Researcher: The target is a MarR family winged helix-turn-helix transcriptional regulator from unclassified Bosea: MKTEDMLIGALLRVPAQAIQRRLIKELNASGFDELRLPHMAVLQFPGPDGVRPGTLAERAGMSKQAMNQLLRSLEASGYIARSDLPGESGARVIRLTERGDAAFSKMVESLRDIEREWRAELGSERFGQLKALLFHVWDSPLAR

The starting nanobody, numbered sequentially, is: EVQLVESGGGLVQAGGSLRLSCVASGIELGVFETAWYRQPPGNERDWVATIVFTKTDYADSVKGRFTVSRDNAKNTLYLQMNSLEPEDTATYYCWDKANKIWGQGTLVTVSS

Structure prediction before any mutation:
């Protein structure tokens, strides 16, 4: 099969799915057995002082109901905690626990390993060009 | 060496403007969260602004006056601060979630 016989959607989907499967496999192998792909969207956003659930849903591109279900799962498994904002009664933010932070750090480590492997396979210049092209599309009307 | 270095702080009169910079070295600022925080004298650290991917978000106290941006080619996070008020006096820090690192801070003093 030649390159011109492949539509761009298939060329993007298969590598993206392989990255996602490897990421989950490595997280589970590192002791984070409860994590699934939707949880990754949650773990990447809370900062050191937390994030409101509504803001988290917006950043993750999810409905509030879907996000609330993920948050309950992550809280029950010990990856997040809820806390009050200083000086605001009843206002709640989502924070990563120590376990949640460790899972996020493993996720970043795994993603960096994958990039090093792709760079080694494609060469630094070609890999850099690939990232620049993908970023251009990502930061354009084509991805909206 | 992995670090974030803030600059652009100083003394400014109320109503004035400053642009803070946070330059990363030894790491690349990615698309994950990078943010500005501030610590007023004698008080706890407060969140100011966040950029994640292309989305920005702001604390209510600075919304409409402050703008966060990121220039990946320069590996730099910016905070444009307009219409400064004495209550904005603080040490401003940048933070990068992917690398779990803080900058050293840059002092902003707004006089009346």
């Amino acid at each position: 099969m030649k390159t011109e016989d492949m539509l761009i959607g298939a060329l993007l989907r298969v590598p993206a799915q392989a990255i996602q499967r490897r990421l989950i496999k490595e997280l589970n192998a590192s002791g984070f057995d409860e994590l699934r792909l939707p949880h990754m969207a949650v773990l990447q956003f809370p900062g050191p002082d937390g994030v409101r659930p509504g803001t988290l849903a917006e950043r993750a591109g999810m409905s509030k109901q879907a996000m609330n279900q993920l948050l309950r799962s992550l809280e029950a498994s010990g990856y997040i905690a809820r806390s009050d904002l200083p000086g605001e009664s009843g206002a709640r933010v989502i924070r990563l626990t120590e376990r949640g932070d460790a899972a996020f750090s493993k996720m970043v480590e795994s993603l960096r390993d994958i990039e090093r492997e792709w760079r080694a396979e494609l060469g630094s210049e070609r890999f850099g060009q690939l990232k620049a092209l993908l970023f251009h599309v990502w930061d354009s009307p084509l991805a909206r | 060496e992995v670090q974030l270095v803030e600059s652009g702080g100083g003394l400014v009169q109320a109503g004035g403007s400053l642009r803070l910079s946070c330059v990363a070295s030894g790491i690349e600022l990615g698309v994950f969260e990078t943010a500005w925080y501030r610590q007023p004298p004698g008080n706890e650290r407060d969140w100011v602004a966040t950029i994640v991917f292309t989305k920005t978000d702001y604390a209510d106290s600075v919304k409409g006056r402050f703008t966060v941006s990121r220039d990946n080619a320069k590996n730099t996070l910016y905070l444009q601060m307009n219409s400064l008020e004495p209550e904005d006096t603080a040490t401003y820090y940048c933070w990068d979630k992917a690398n779990k690192i803080w900058g050293q801070g840059t002092l902003v003093t707004v006089s009346s």

Modeller: All structures and outcomes here are computed rather than measured, so they may be mistaken.

Researcher: What does F32M/E33Y/F53G/D57T do to the binder?

Modeller: Originally, F32 touches target Q44, F104, M107 and L111, while E33 grazes target F45, P46, G47 and R59. Binder F53 meets target Q44, F45 and W138, and D57 forms a salt bridge with target R59. Predicted binding is improved, making this candidate the incumbent. M32 keeps target F104 and L111, G53 only brushes W138, and T57 meets E58 and R59. The new Y33 lies against target F45 and hydrogen-bonds to R59 and the G47 backbone. That fuller contact may help, but no mutation is isolated.

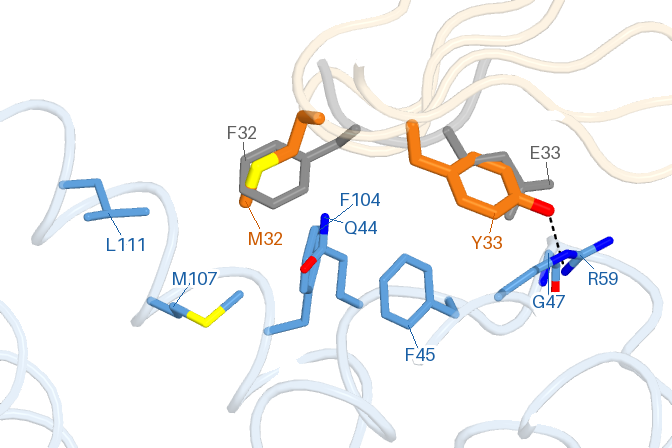
F32M/E33Y near target Q44, F45, R59 and F104, with old side chains gray, new ones orange and target residues blue. The close-ups each come from a single predicted structure, whose polar contacts are dashed; the text goes by what most predictions agree on, which may be fewer bonds.

Researcher: Binder V52 rests against target F45. What about V52W?

Modeller: It scores below the incumbent, so valine stays. Tryptophan still reaches F45, but binder M32 and Y33 lose hydrogen bonds to target Q44 and R59, respectively. Its bulk probably disturbs its neighbours.

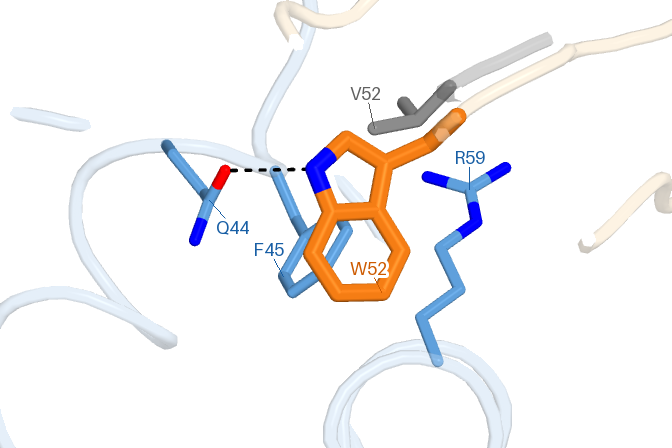
V52W with target Q44, F45 and R59.

Researcher: And T57Q? The threonine touches target E58 and hydrogen-bonds to R59.

Modeller: Predicted binding is essentially unchanged, and T57 stays. Glutamine hydrogen-bonds to target E58, R59 and the T55 backbone, but binder W47 and T50 lose contacts with R59. The gains and losses may cancel.

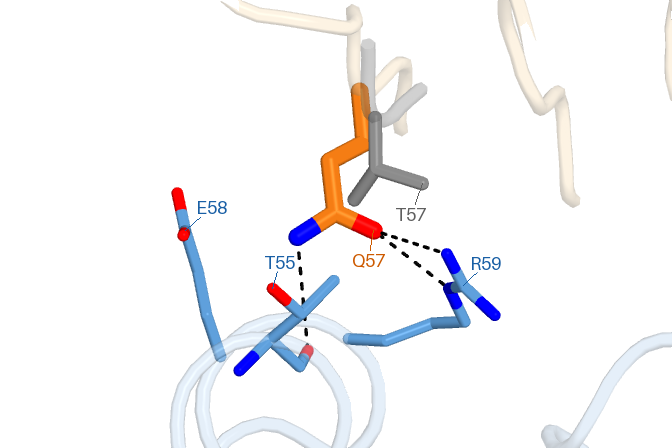
T57Q with target T55, E58 and R59.

Researcher: Suppose that comes as Y33K/T57Q, also replacing the tyrosine that spans target F45, P46, G47 and R59?

Modeller: Predicted binding is sharply reduced, and the candidate cannot be placed reliably on the target. Since T57Q alone appears harmless, Y33K is the likely cause. It removes a ring and could put positive charge beside target R59.

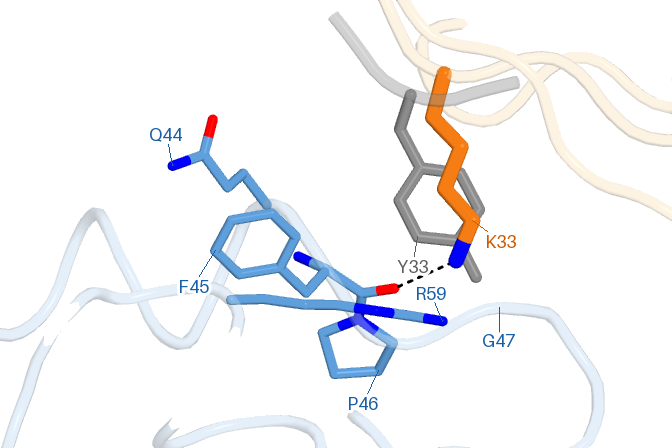
Y33K with target F45, P46, G47 and R59.

Researcher: How does G53F/K97Q fare?

Modeller: Binder G53 hardly reaches target W138, while K97 touches target F104 and hydrogen-bonds to the backbone of L43, Q44 and P46. The pair is predicted to boost binding and is carried forward. F53 rests against W138, and Q97 touches Q44 and F104 without those bonds. Binder Y33 gains a backbone hydrogen bond to target Q44, and binder K63 a salt bridge to target E58. Restored aromatic packing may contribute, though neither mutation is assessed alone.

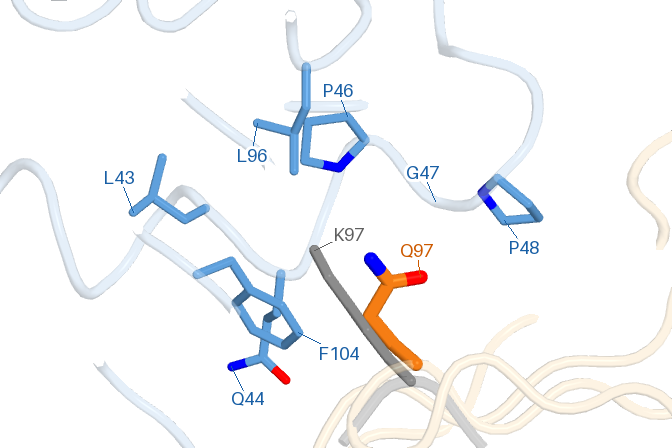
K97Q with target L43, Q44, P46 and F104.

Researcher: What about Y33A/A98L? Y33 now contacts target Q44, F45, G47 and R59, and A98 touches target V108.

Modeller: This candidate scores far below the incumbent. L98 still meets V108, but A33 merely skims Q44. Losing the tyrosine's broad contact is the likelier explanation, although leucine could share the blame.

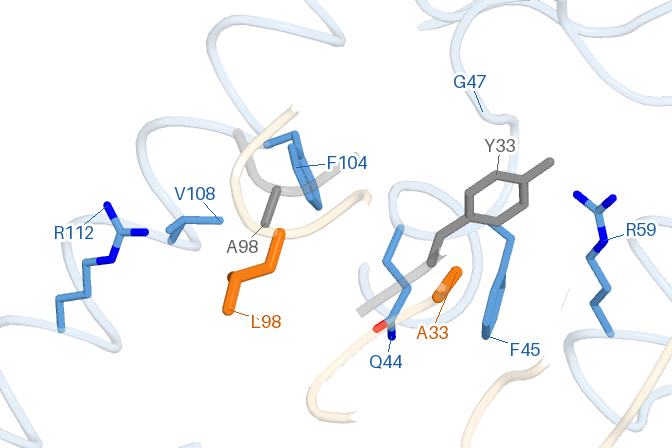
Y33A/A98L with target Q44, F45, R59 and V108.

Researcher: What happens with T50G/T57I/N99S/K100I?

Modeller: In the binder's CDR2, T50 grazes target R59, and T57 touches target E58 and R59. In CDR3, N99 hydrogen-bonds to target R112, while K100 has a salt bridge to target D101 and a hydrogen bond to S105. The combination is predicted to be very harmful. No dependable bound structure emerges, so lost polar contacts are only a plausible cause, and no single mutation can be blamed.

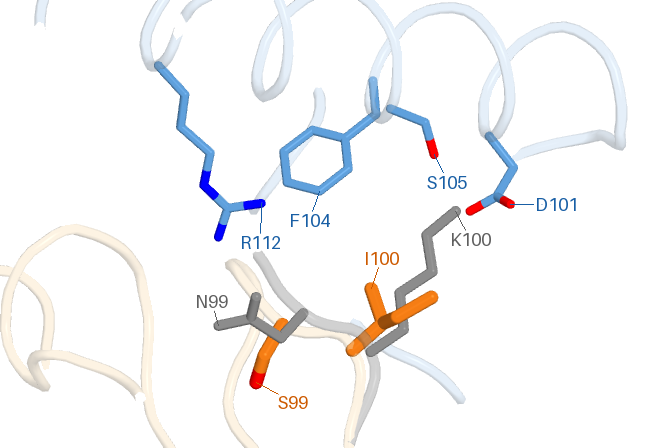
N99S/K100I laid onto the earlier design's pose, with target D101, S105 and R112.

Researcher: And T50I/V52T, where T50 lightly contacts target R59 and V52 meets target F45?

Modeller: Predicted binding is greatly reduced. Both replacements keep those contacts, yet binder Y33 loses target R59 and its backbone hydrogen bond to Q44. Either mutation might unsettle the tyrosine, and a hydroxyl at 52 may suit the nonpolar F45 poorly.

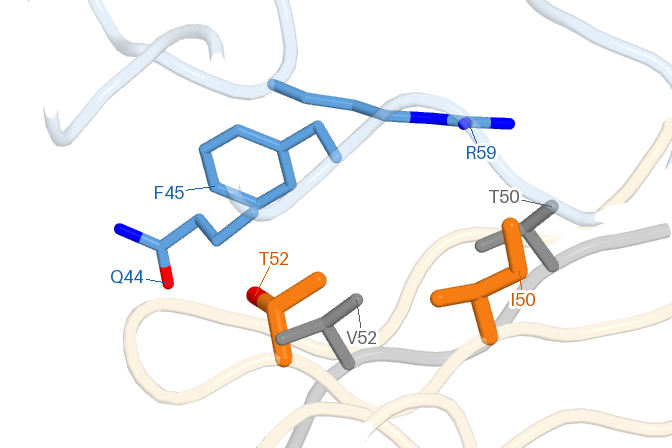
T50I/V52T with target Q44, F45 and R59.

Researcher: What does V52A do alone, beside that same target F45?

Modeller: It is predicted to diminish binding severely. Alanine still touches F45, while binder Y33 loses its backbone bond to target Q44. These small shifts hardly explain so large a drop, but with tryptophan also scoring lower, the site seems to favor valine's size.

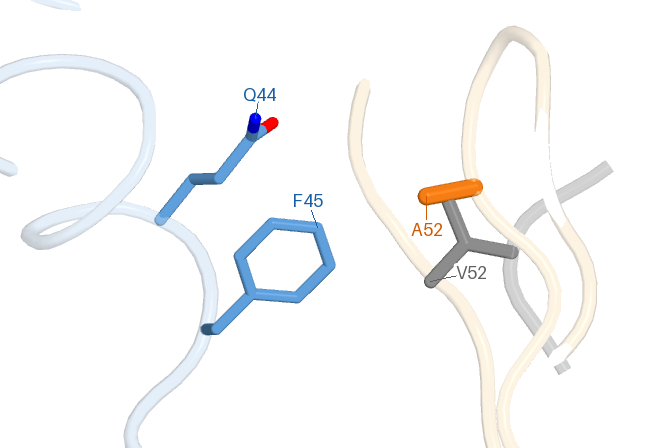
V52A with target Q44 and F45.

Researcher: How about Y33F/F53Y/T54Q/Q97V?

Modeller: Beforehand, Y33 hydrogen-bonds to target R59, F53 and more faintly T54 touch target W138, and Q97 meets target Q44 and F104. The candidate scores below the incumbent. Packing largely persists and binder Q54 adds a bond to the W138 backbone, but F33 cannot hydrogen-bond to R59. The missing hydroxyl may matter, though the other mutations cloud that reading.

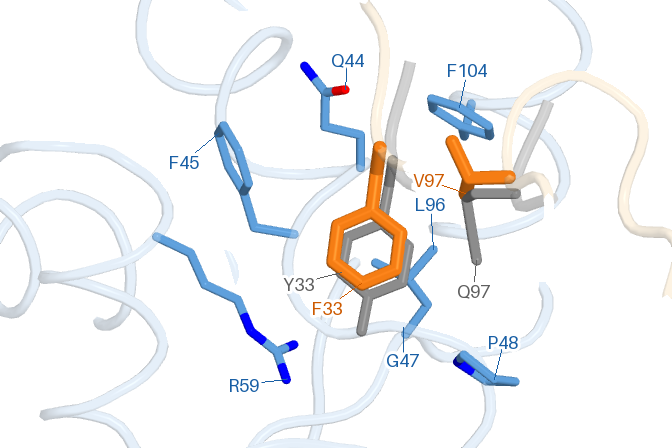
Y33F/Q97V with target Q44, F45, R59 and F104.

Researcher: Binder T57 lies against target E58 and R59. What does T57K give?

Modeller: A large reduction in predicted binding, with no trustworthy placement of the nanobody. Glutamine is tolerated here, so positive charge near R59 seems a likelier problem than length alone.

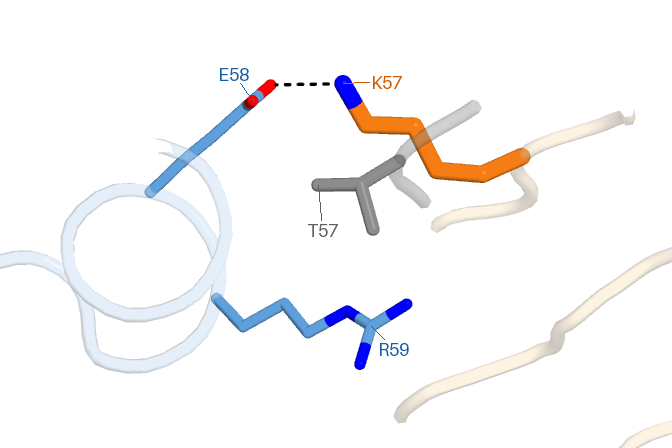
T57K with target E58 and R59.

Researcher: And M32F? The methionine currently touches target F104 and V108.

Modeller: It is predicted to be helpful, and this candidate becomes the incumbent. Phenylalanine keeps both contacts and adds target L111, probably filling this hydrophobic helix face better. That suggests the earlier F32M was carried along by its companion mutations.

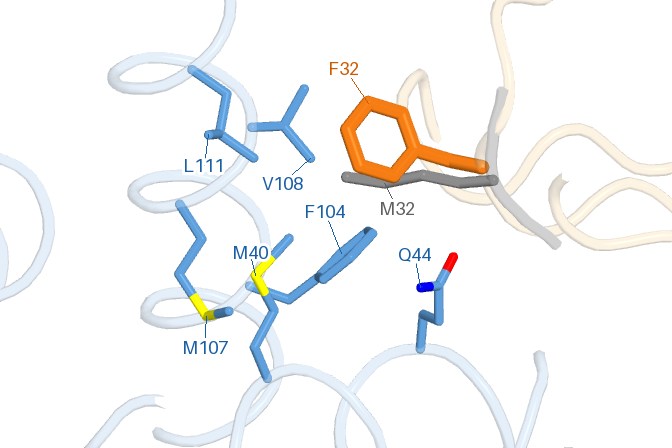
M32F with target F104, V108 and L111.

Researcher: What about F32I/F53S, replacing the rings against that helix and target W138?

Modeller: Predicted binding is reduced. Binder I32 touches target Q44 instead of the helix, while S53 keeps W138 and hydrogen-bonds to its backbone. Salt bridges appear from binder E28 and R70 to target K131 and D139, respectively, but apparently cannot offset the lost aromatic packing.

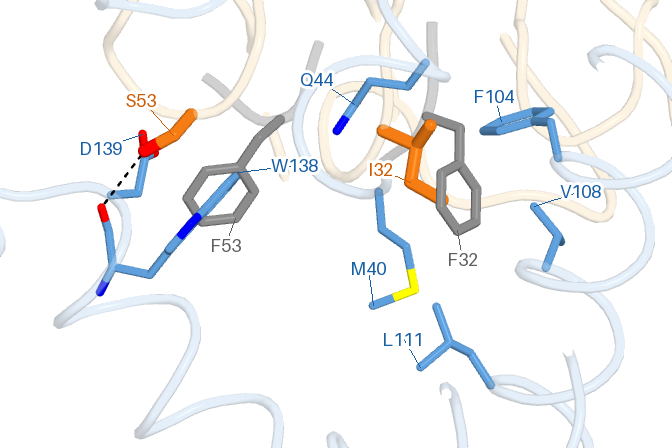
F32I/F53S with target Q44, F104, L111 and W138.

Researcher: And F32V alone, at the position touching target F104, V108 and L111?

Modeller: It scores far below the incumbent. Valine reaches target Q44 and F104 but neither V108 nor L111, and binder Y33 loses contact with target Q44 and G47. A short, branched side chain seems unable to span the patch.

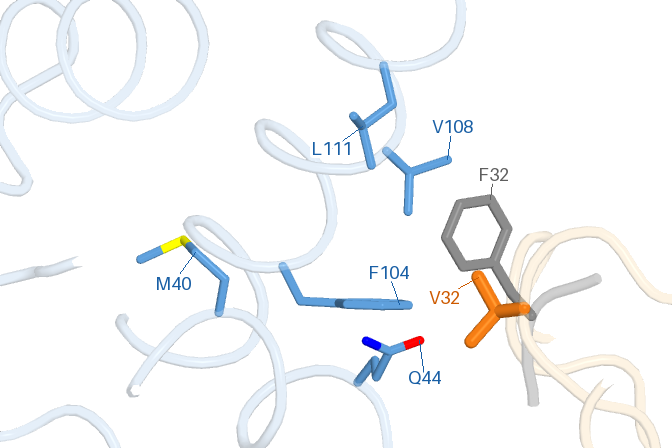
F32V with target Q44, F104, V108 and L111.

Researcher: What does T57D/Q97R do? T57 contacts target E58 and R59, and Q97 contacts target F104.

Modeller: The pair is predicted to be strongly harmful, so the incumbent stands. D57 forms a salt bridge with target R59, and R97 with target D101. However, binder F32 loses target V108 and binder Y33 loses target Q44. The new charge pairs may pull those rings out of position, though the two mutations' effects cannot be separated.

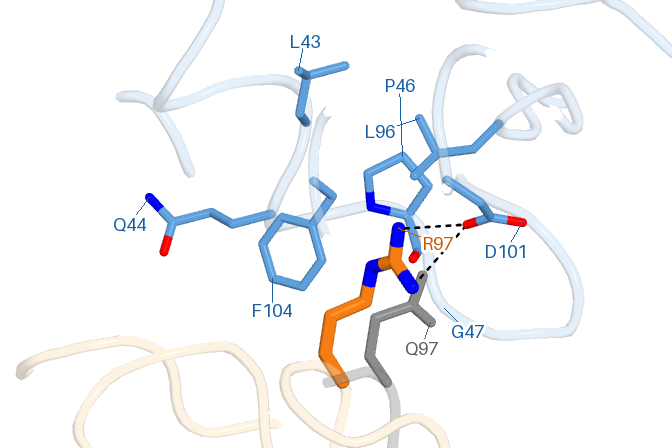
Q97R with target P46, L96, D101 and F104.

Researcher: Which design comes out best overall?

Modeller: The incumbent established by M32F, which scores far above the start and has a confidently predicted interface. With F32 and F53 restored, its net mutations are E33Y/D57T/K97Q.

Its sequence is: EVQLVESGGGLVQAGGSLRLSCVASGIELGVFYTAWYRQPPGNERDWVATIVFTKTTYADSVKGRFTVSRDNAKNTLYLQMNSLEPEDTATYYCWDQANKIWGQGTLVTVSS

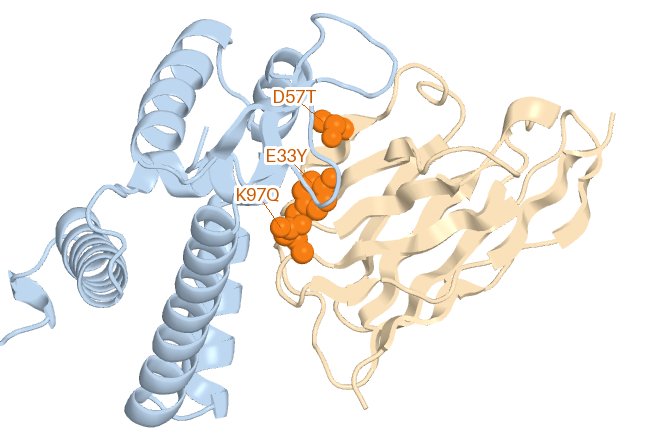
The final complex, with the target pale blue, the binder pale orange and the side chains of E33Y/D57T/K97Q as orange spheres.

Researcher: What does this target want from a binder?

Modeller: The predictions favor two aromatics in CDR1: phenylalanine at 32 against target F104, V108 and L111, and tyrosine at 33 linking target Q44, F45 and R59. In CDR2, they favor valine at 52 against target F45 and a neutral polar residue, threonine or glutamine, at 57. Support for binder F53 against target W138, Q97 against target F104, and K100 beside target D101 and S105 comes only from combined mutations.

They argue against smaller aliphatic residues at 32, losing the ring at 33, resizing 52, and placing lysine near target R59. Extra salt bridges or hydrogen bonds do not reliably improve predicted binding when the contacts of binder F32 and Y33 suffer.